Nanobody substitutions against a gamma-butyrobetaine hydroxylase-like domain

The target is a gamma-butyrobetaine hydroxylase-like N-terminal domain-containing protein from Ignavibacteria.

Target sequence: MLPITIKVKEGKFLFVEWDDKTTNAIKLKNLRHFCPCASCKSDREQYSKSYIPIFNDDQVTLSDIEVIGHYAVKIIWKDGHAAGIYEFGFLKQLSDKNQK

Starting nanobody, numbered sequentially along the chain: QVQLVETGGGLVQAGGSLRLSCAASGSTSSIDDMGWFRQAPGKEREFVATIVSDGGTIYYADSVKGRFTISRDNGKNMVYLQMHSLKPEDTAIYYCAAFVKHRDVDPILYMYWGQGTQVTVSS

This is the structural model for those sequences.
Amino acid sequence: MLPITIKVKEGKFLFVEWDDKTTNAIKLKNLRHFCPCASCKSDREQYSKSYIPIFNDDQVTLSDIEVIGHYAVKIIWKDGHAAGIYEFGFLKQLSDKNQK
Amino acid sequence: QVQLVETGGGLVQAGGSLRLSCAASGSTSSIDDMGWFRQAPGKEREFVATIVSDGGTIYYADSVKGRFTISRDNGKNMVYLQMHSLKPEDTAIYYCAAFVKHRDVDPILYMYWGQGTQVTVSS
């Protein structure tokens, strides 16, 4: 599946419209918590599965989105974190799995 | 408001060459990246190549590296895909894509797609 639109809604969600006309919303705090960069993955592996991170506003506010090739976006956060490359399939997984 | 039209598709024998062109119209000054995707019969649409507006950053799928070359003429709002050493598995509809970044309060990414051009590589 390929996205048509990626944008922030209500300052809280990354909204994705897909090429099959379905739409998904991902909480920005989940997008940040599950950042796929090596540093963030390492941090998650060191904590228990019940760990719930507390983020300040800048850590969960987008500054920019960059397209990486065709299958991913790089998310640039207002706190300066920009190492996460989010593949479109991963965004779909986050949307389906973590919206409860 | 970006429209994309692909041309240059056709029938070619294995080992042959084709050059695809994509013309962008509308709000073309806002386009950040352009690229090519393809869809073979019974398969999902897959990445082929992208080129950033600065012309210096280019990505290729592993399956086409060394055989395909993407280039861009910003003055004419054109992107090209030069294909060499074509194989039957390159048979697909080839789609042009354009990526537009916009900012209201927060960033927005739009993706536009062309109608596609058929490339058929006979063995």

All structures and binding effects here come from computation rather than measurement.

What does D33S do in CDR1, where the aspartate only grazes target V67? The substitution is expected to enhance affinity. Serine also grazes V67, so contacts do not explain the gain, though removing a charge beside a hydrophobic residue may help. This candidate becomes the reference, the best design so far, on which further substitutions are made.

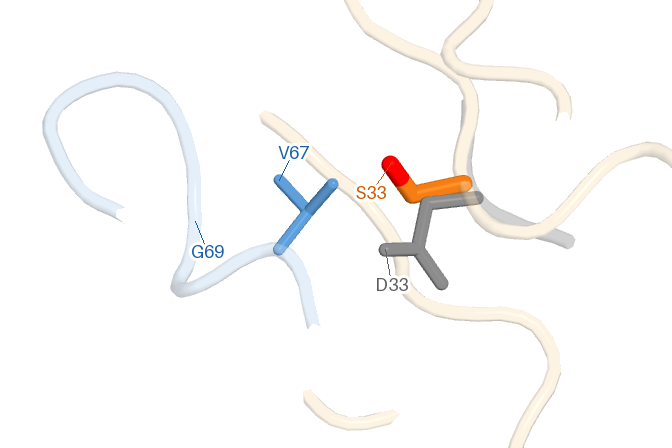
D33S near target V67 and G69, with the old side chain gray, the new one orange and target residues blue. In every panel, a dashed line is a polar contact in that particular model; the text follows the consensus of the predictions, so the two can differ.

How does F99Y/Y110R fare in CDR3, where F99 rests on target V67 and Y110 on target T5? The pair is expected to enhance affinity and joins the reference. Y99 keeps V67 and adds packing and a backbone hydrogen bond at target P3, while R110 still lies against T5. Binder D32 also gains a hydrogen bond to the V67 backbone. The tyrosine hydroxyl is a plausible contributor, but the two substitutions cannot be separated.

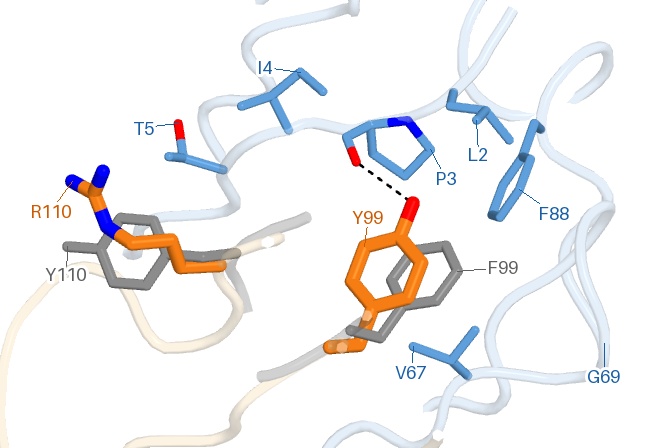
F99Y/Y110R with target residues including P3, T5 and V67.

What about P107I, replacing a CDR3 proline that lies against target T5 and K7? Affinity is expected to stay about the same, and the reference stands. Isoleucine has the backbone NH that proline lacks, and its main chain now hydrogen-bonds with that of target V8. However, binder I108 loses its main-chain bond with target I6, so the loop may simply trade one bond for another.

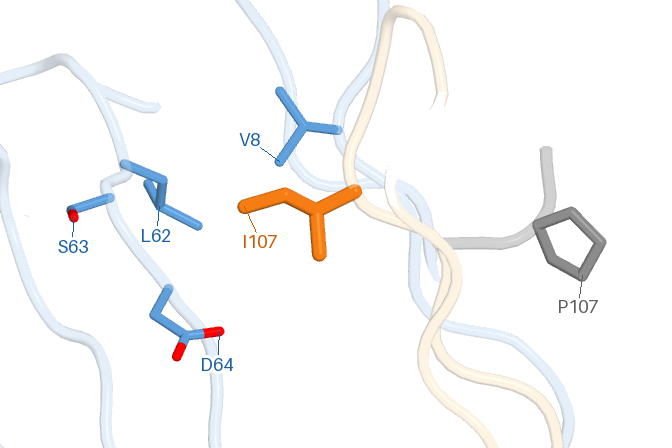
P107I near target V8, L62, S63 and D64, with the old binder laid onto the new pose.

What happens with P107L/I108T, which changes that proline along with an isoleucine that packs and pairs backbones with target I6? This candidate is expected to enhance affinity and becomes the reference. L107 makes the main-chain bond with target V8 and nestles against V8, L62, D64 and I65, while T108 lies on target K7. Leucine may fill this largely hydrophobic patch well, and threonine may suit a polar neighbor, though neither is tested alone.

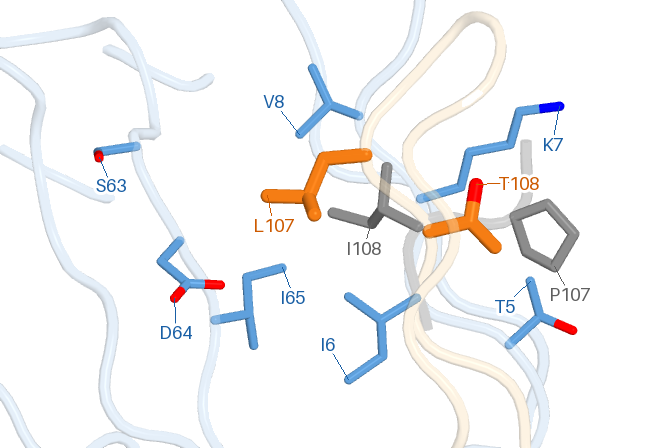
P107L/I108T among target I6, K7, V8, D64 and I65, with the old binder laid onto the new pose.

How does V52R/V100I compare, given that V52 in CDR2 only brushes target V67 and V100 in CDR3 has no lasting target contact? The pair is expected to enhance affinity, and both substitutions carry forward. R52 lies along target E66, forms a salt bridge with it and hydrogen-bonds to the V67 backbone, while binder D32 gains packing on both residues. A long positive side chain suits this acidic spot and is the likelier contributor, although I100, still without steady contact, could act indirectly.

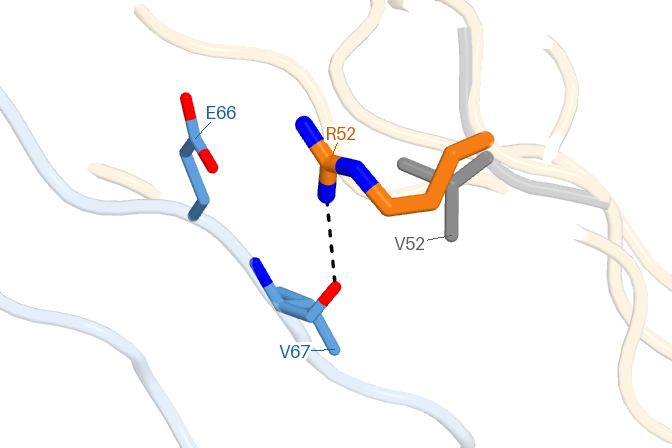
V52R beside target E66 and V67.

What follows from D32R in CDR1, where the aspartate packs on target E66 and V67 and hydrogen-bonds to the V67 backbone? It is expected to reduce affinity and is set aside. R32 forms a salt bridge with E66 but gives up the aspartate's contacts, and binder R52 no longer packs on E66. Two arginines may compete for one glutamate, making the added bridge a poor exchange.

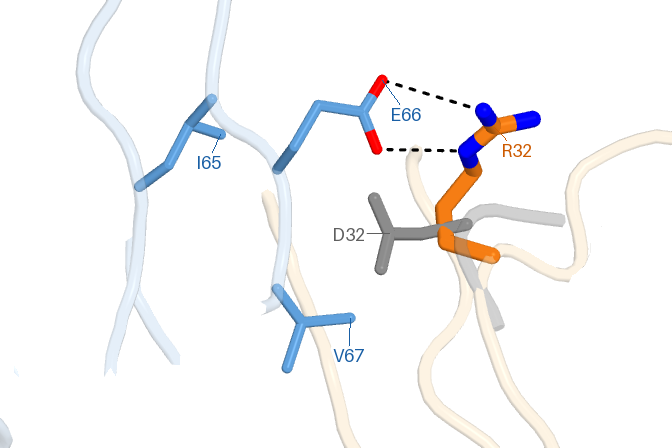
D32R beside target I65, E66 and V67.

What is the effect of L107I/R110E, where L107 bonds to the target V8 backbone and packs on D64 and I65, and R110 skims target I4 and T5? This candidate is expected to reduce affinity, so the reference stays. I107 keeps the leucine's contacts and adds target L62, and E110 remains peripheral. Elsewhere, binder L109 loses its packing on target V67, and binder D32 its packing on E66 and V67. The local contacts offer no clear cause.

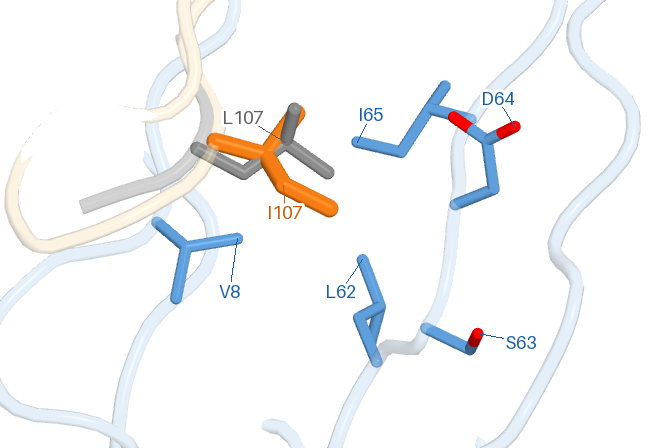
L107I among target V8, L62, S63, D64 and I65.

How does K101L fare in CDR3, where the lysine forms a salt bridge with target D64 and a hydrogen bond to the I65 backbone? Little change in affinity is expected, and the lysine is kept. Leucine makes neither interaction and hardly reaches these residues. The lysine's bonds may gain little over contact with water, or binder R103, which also bridges to D64, may suffice.

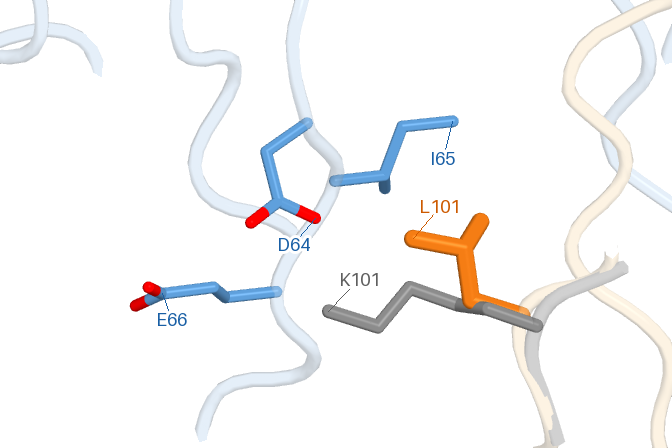
K101L beside target D64, I65 and E66.

What comes of R52H/R110F, replacing both the arginine bonded to target E66 and V67 and the one skimming target I4 and T5? The pair is expected to reduce affinity and is dropped. F110 packs on T5, but H52 scarcely reaches E66 or V67. Histidine is shorter and mostly uncharged, so the lost salt bridge and hydrogen bond are a likely cause, though phenylalanine may share responsibility.

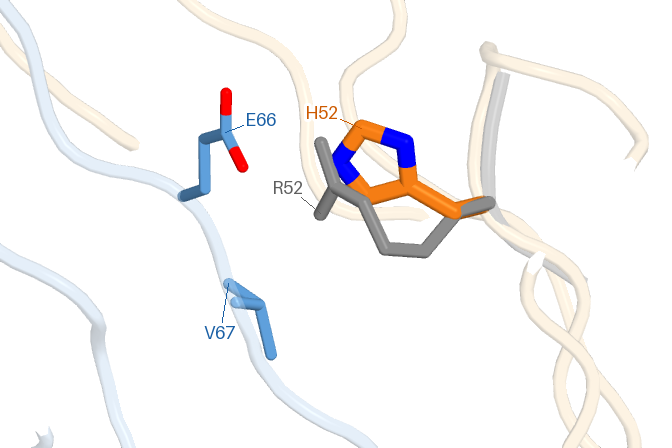
R52H beside target E66 and V67.

What does L109W do in CDR3, where the leucine pairs its backbone with target I6 and packs on I6 and V67? It is expected to reduce affinity sharply, and leucine stays. Tryptophan retains the main-chain bond but shifts its packing to target D64 and I65, hydrogen-bonding to the I65 backbone. Binder D32 and T50 also lose packing. The ring seems too bulky for the space between I6 and V67.

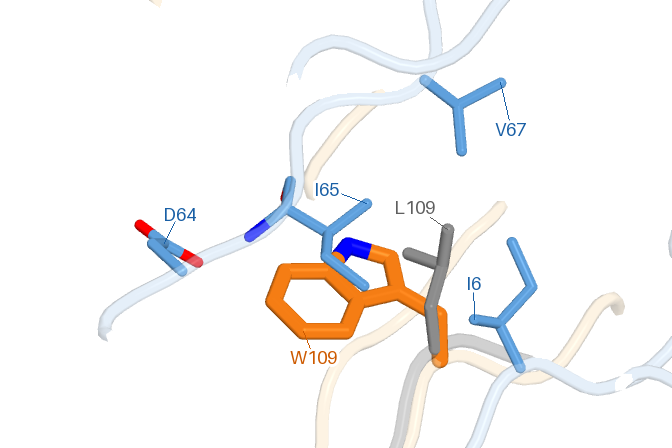
L109W among target I6, D64, I65 and V67.

And L109Y, at the same leucine between target I6 and V67? This too is expected to reduce affinity greatly and is not kept. Tyrosine holds the main-chain bond, packs on target I65 and V67 and hydrogen-bonds to the I65 backbone. Yet packing on I6 disappears, as do binder D32's contacts with target E66 and V67. With either aromatic residue, an extra hydrogen bond apparently cannot repay a poorer fit.

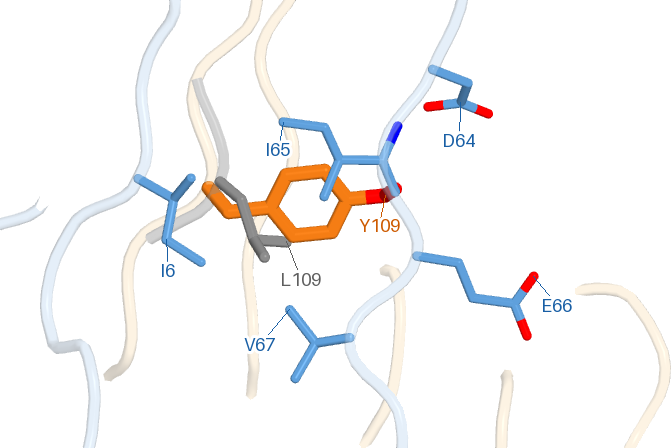
L109Y among target I6, D64, I65, E66 and V67.

What about L109G/M111V, changing that leucine and a CDR3 methionine that packs on target L2 and I4 and pairs backbones with I4? The candidate is expected to reduce affinity severely and is discarded. No reliable binding pose emerges, so its contacts cannot be described. Shrinking both side chains probably strips out hydrophobic packing, and glycine may loosen the paired strand, but their shares are unknown.

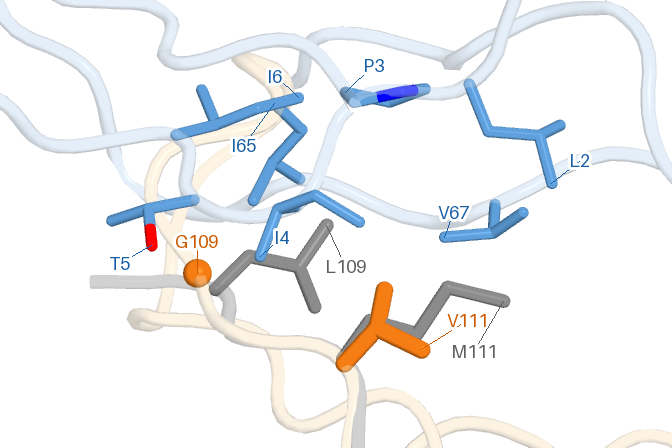
L109G/M111V near target L2, I4, I6 and V67, with the variant laid onto the earlier design's pose.

How does D106S compare, at a CDR3 aspartate resting on target V8? It is expected to leave affinity essentially unchanged, so the reference holds. Serine keeps the packing and adds a hydrogen bond to the V8 backbone. That bond may merely replace one with water, and the aspartate's charge appears unnecessary.

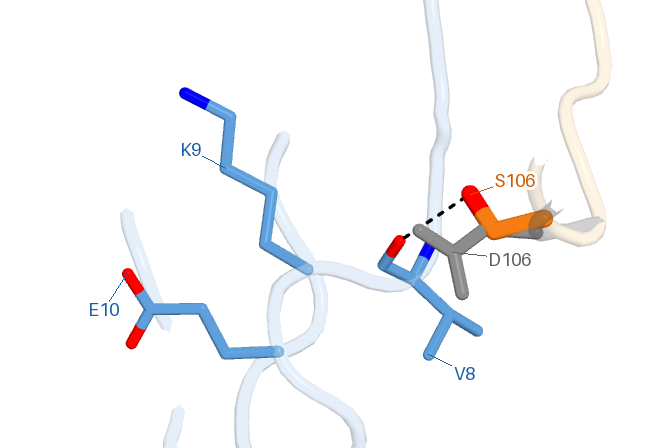
D106S beside target V8, K9 and E10.

What happens with D32E/R52W, where both old residues pack on target E66 and hydrogen-bond to the V67 backbone, and R52 also forms a salt bridge with E66? The pair is expected to reduce affinity substantially and is not adopted. W52 packs on target V67 and I68, and E32 on E66 and V67, but both hydrogen bonds and the salt bridge vanish. E32 also brings its negative charge close to E66, so repulsion probably compounds the loss.

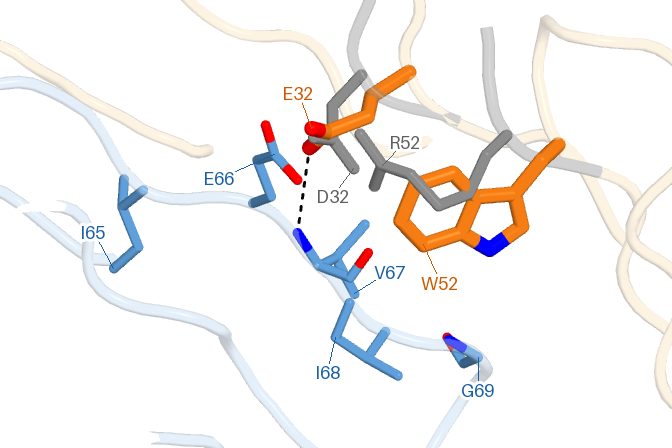
D32E/R52W among target E66, V67 and I68.

What is the effect of T108Q in CDR3, where the threonine lies against target K7? Affinity is expected to remain similar, and threonine is retained. The longer glutamine reaches target T5 as well as K7. Both have polar side chains, and added contact on this face of the strand seems to count for little.

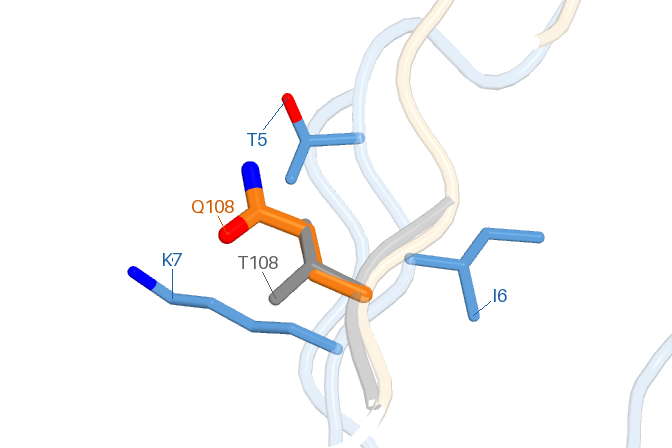
T108Q beside target T5, I6 and K7.

How does R103K fare in CDR3, where the arginine hydrogen-bonds to the target S63 backbone and forms a salt bridge with D64? No appreciable change in affinity is expected, and the reference is unaltered. Lysine loses both interactions and only brushes S63. These bonds seem dispensable, perhaps because binder K101 remains available to D64.

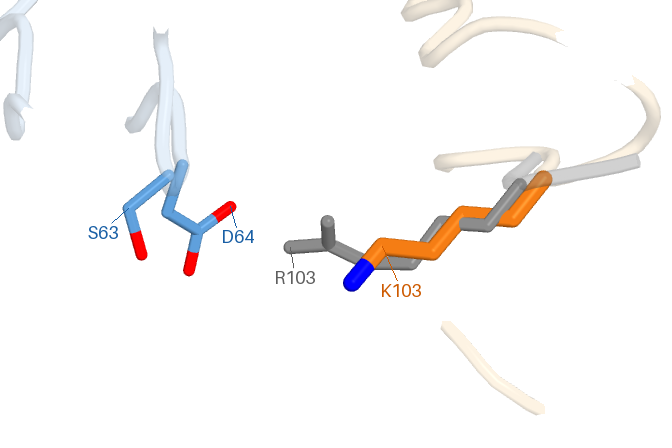
R103K beside target S63 and D64.

What comes of K101L/L107I, where K101 bonds to target D64 and I65, and L107 packs on those residues and pairs backbones with target V8? The candidate is expected to leave affinity about level and is not carried forward. L101 makes little contact, while I107 keeps the V8 bond and packs on target L62, S63 and I65. Since K101L alone is also neutral, isoleucine seems acceptable at 107, which points to R110E as the likelier liability in L107I/R110E.

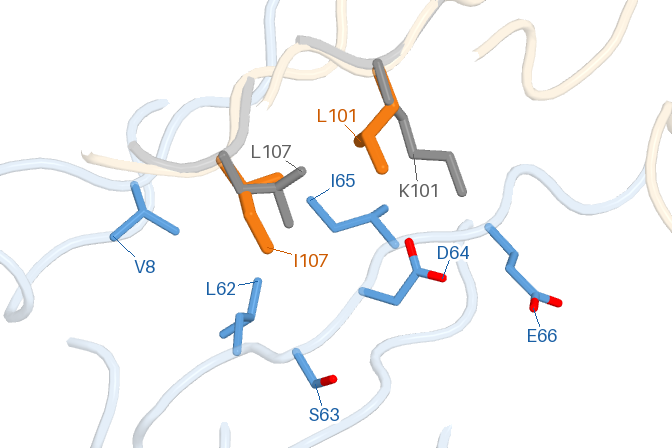
K101L/L107I among target V8, L62, S63, D64 and I65.

The best design overall is the reference carrying D33S/V52R/F99Y/V100I/P107L/I108T/Y110R. It is expected to enhance affinity greatly over the starting nanobody, and its interface is predicted with confidence.

Final sequence: QVQLVETGGGLVQAGGSLRLSCAASGSTSSIDSMGWFRQAPGKEREFVATIRSDGGTIYYADSVKGRFTISRDNGKNMVYLQMHSLKPEDTAIYYCAAYIKHRDVDLTLRMYWGQGTQVTVSS

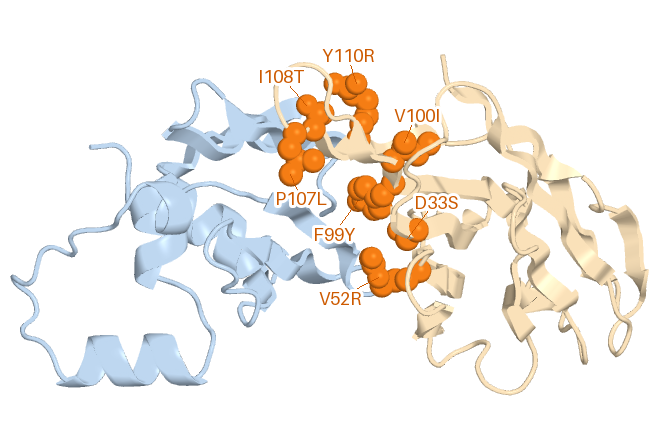
The whole final complex, with the target pale blue, the binder pale orange and side chains that differ from the start as orange spheres.

So what does this target want from a binder? The predictions favor a CDR3 whose main chain pairs with target V8, I6 and I4 through binder positions 107, 109 and 111. They favor leucine or isoleucine at 107 and, most clearly, leucine at 109, between target I6 and V67. Binder M111 covers target L2 and I4, and Y99 spans target P3 and V67, with framework F37 and F47 resting on target L2 and H70.

At target E66 and V67, the favored arrangement is arginine at binder position 52, supplying a salt bridge, with a short aspartate at 32, both hydrogen-bonded to the V67 backbone. Serine is preferred to aspartate at 33. Binder positions 101, 103, 106 and 108 tolerate the single substitutions tried, so either salt bridge to target D64 appears individually expendable.

The predictions argue against aromatic bulk at binder position 109, shrinking 109 and 111 together, and arginine at 32 alongside R52. They also disfavor the combinations that replace R52 and, more tentatively, a negative charge at 110.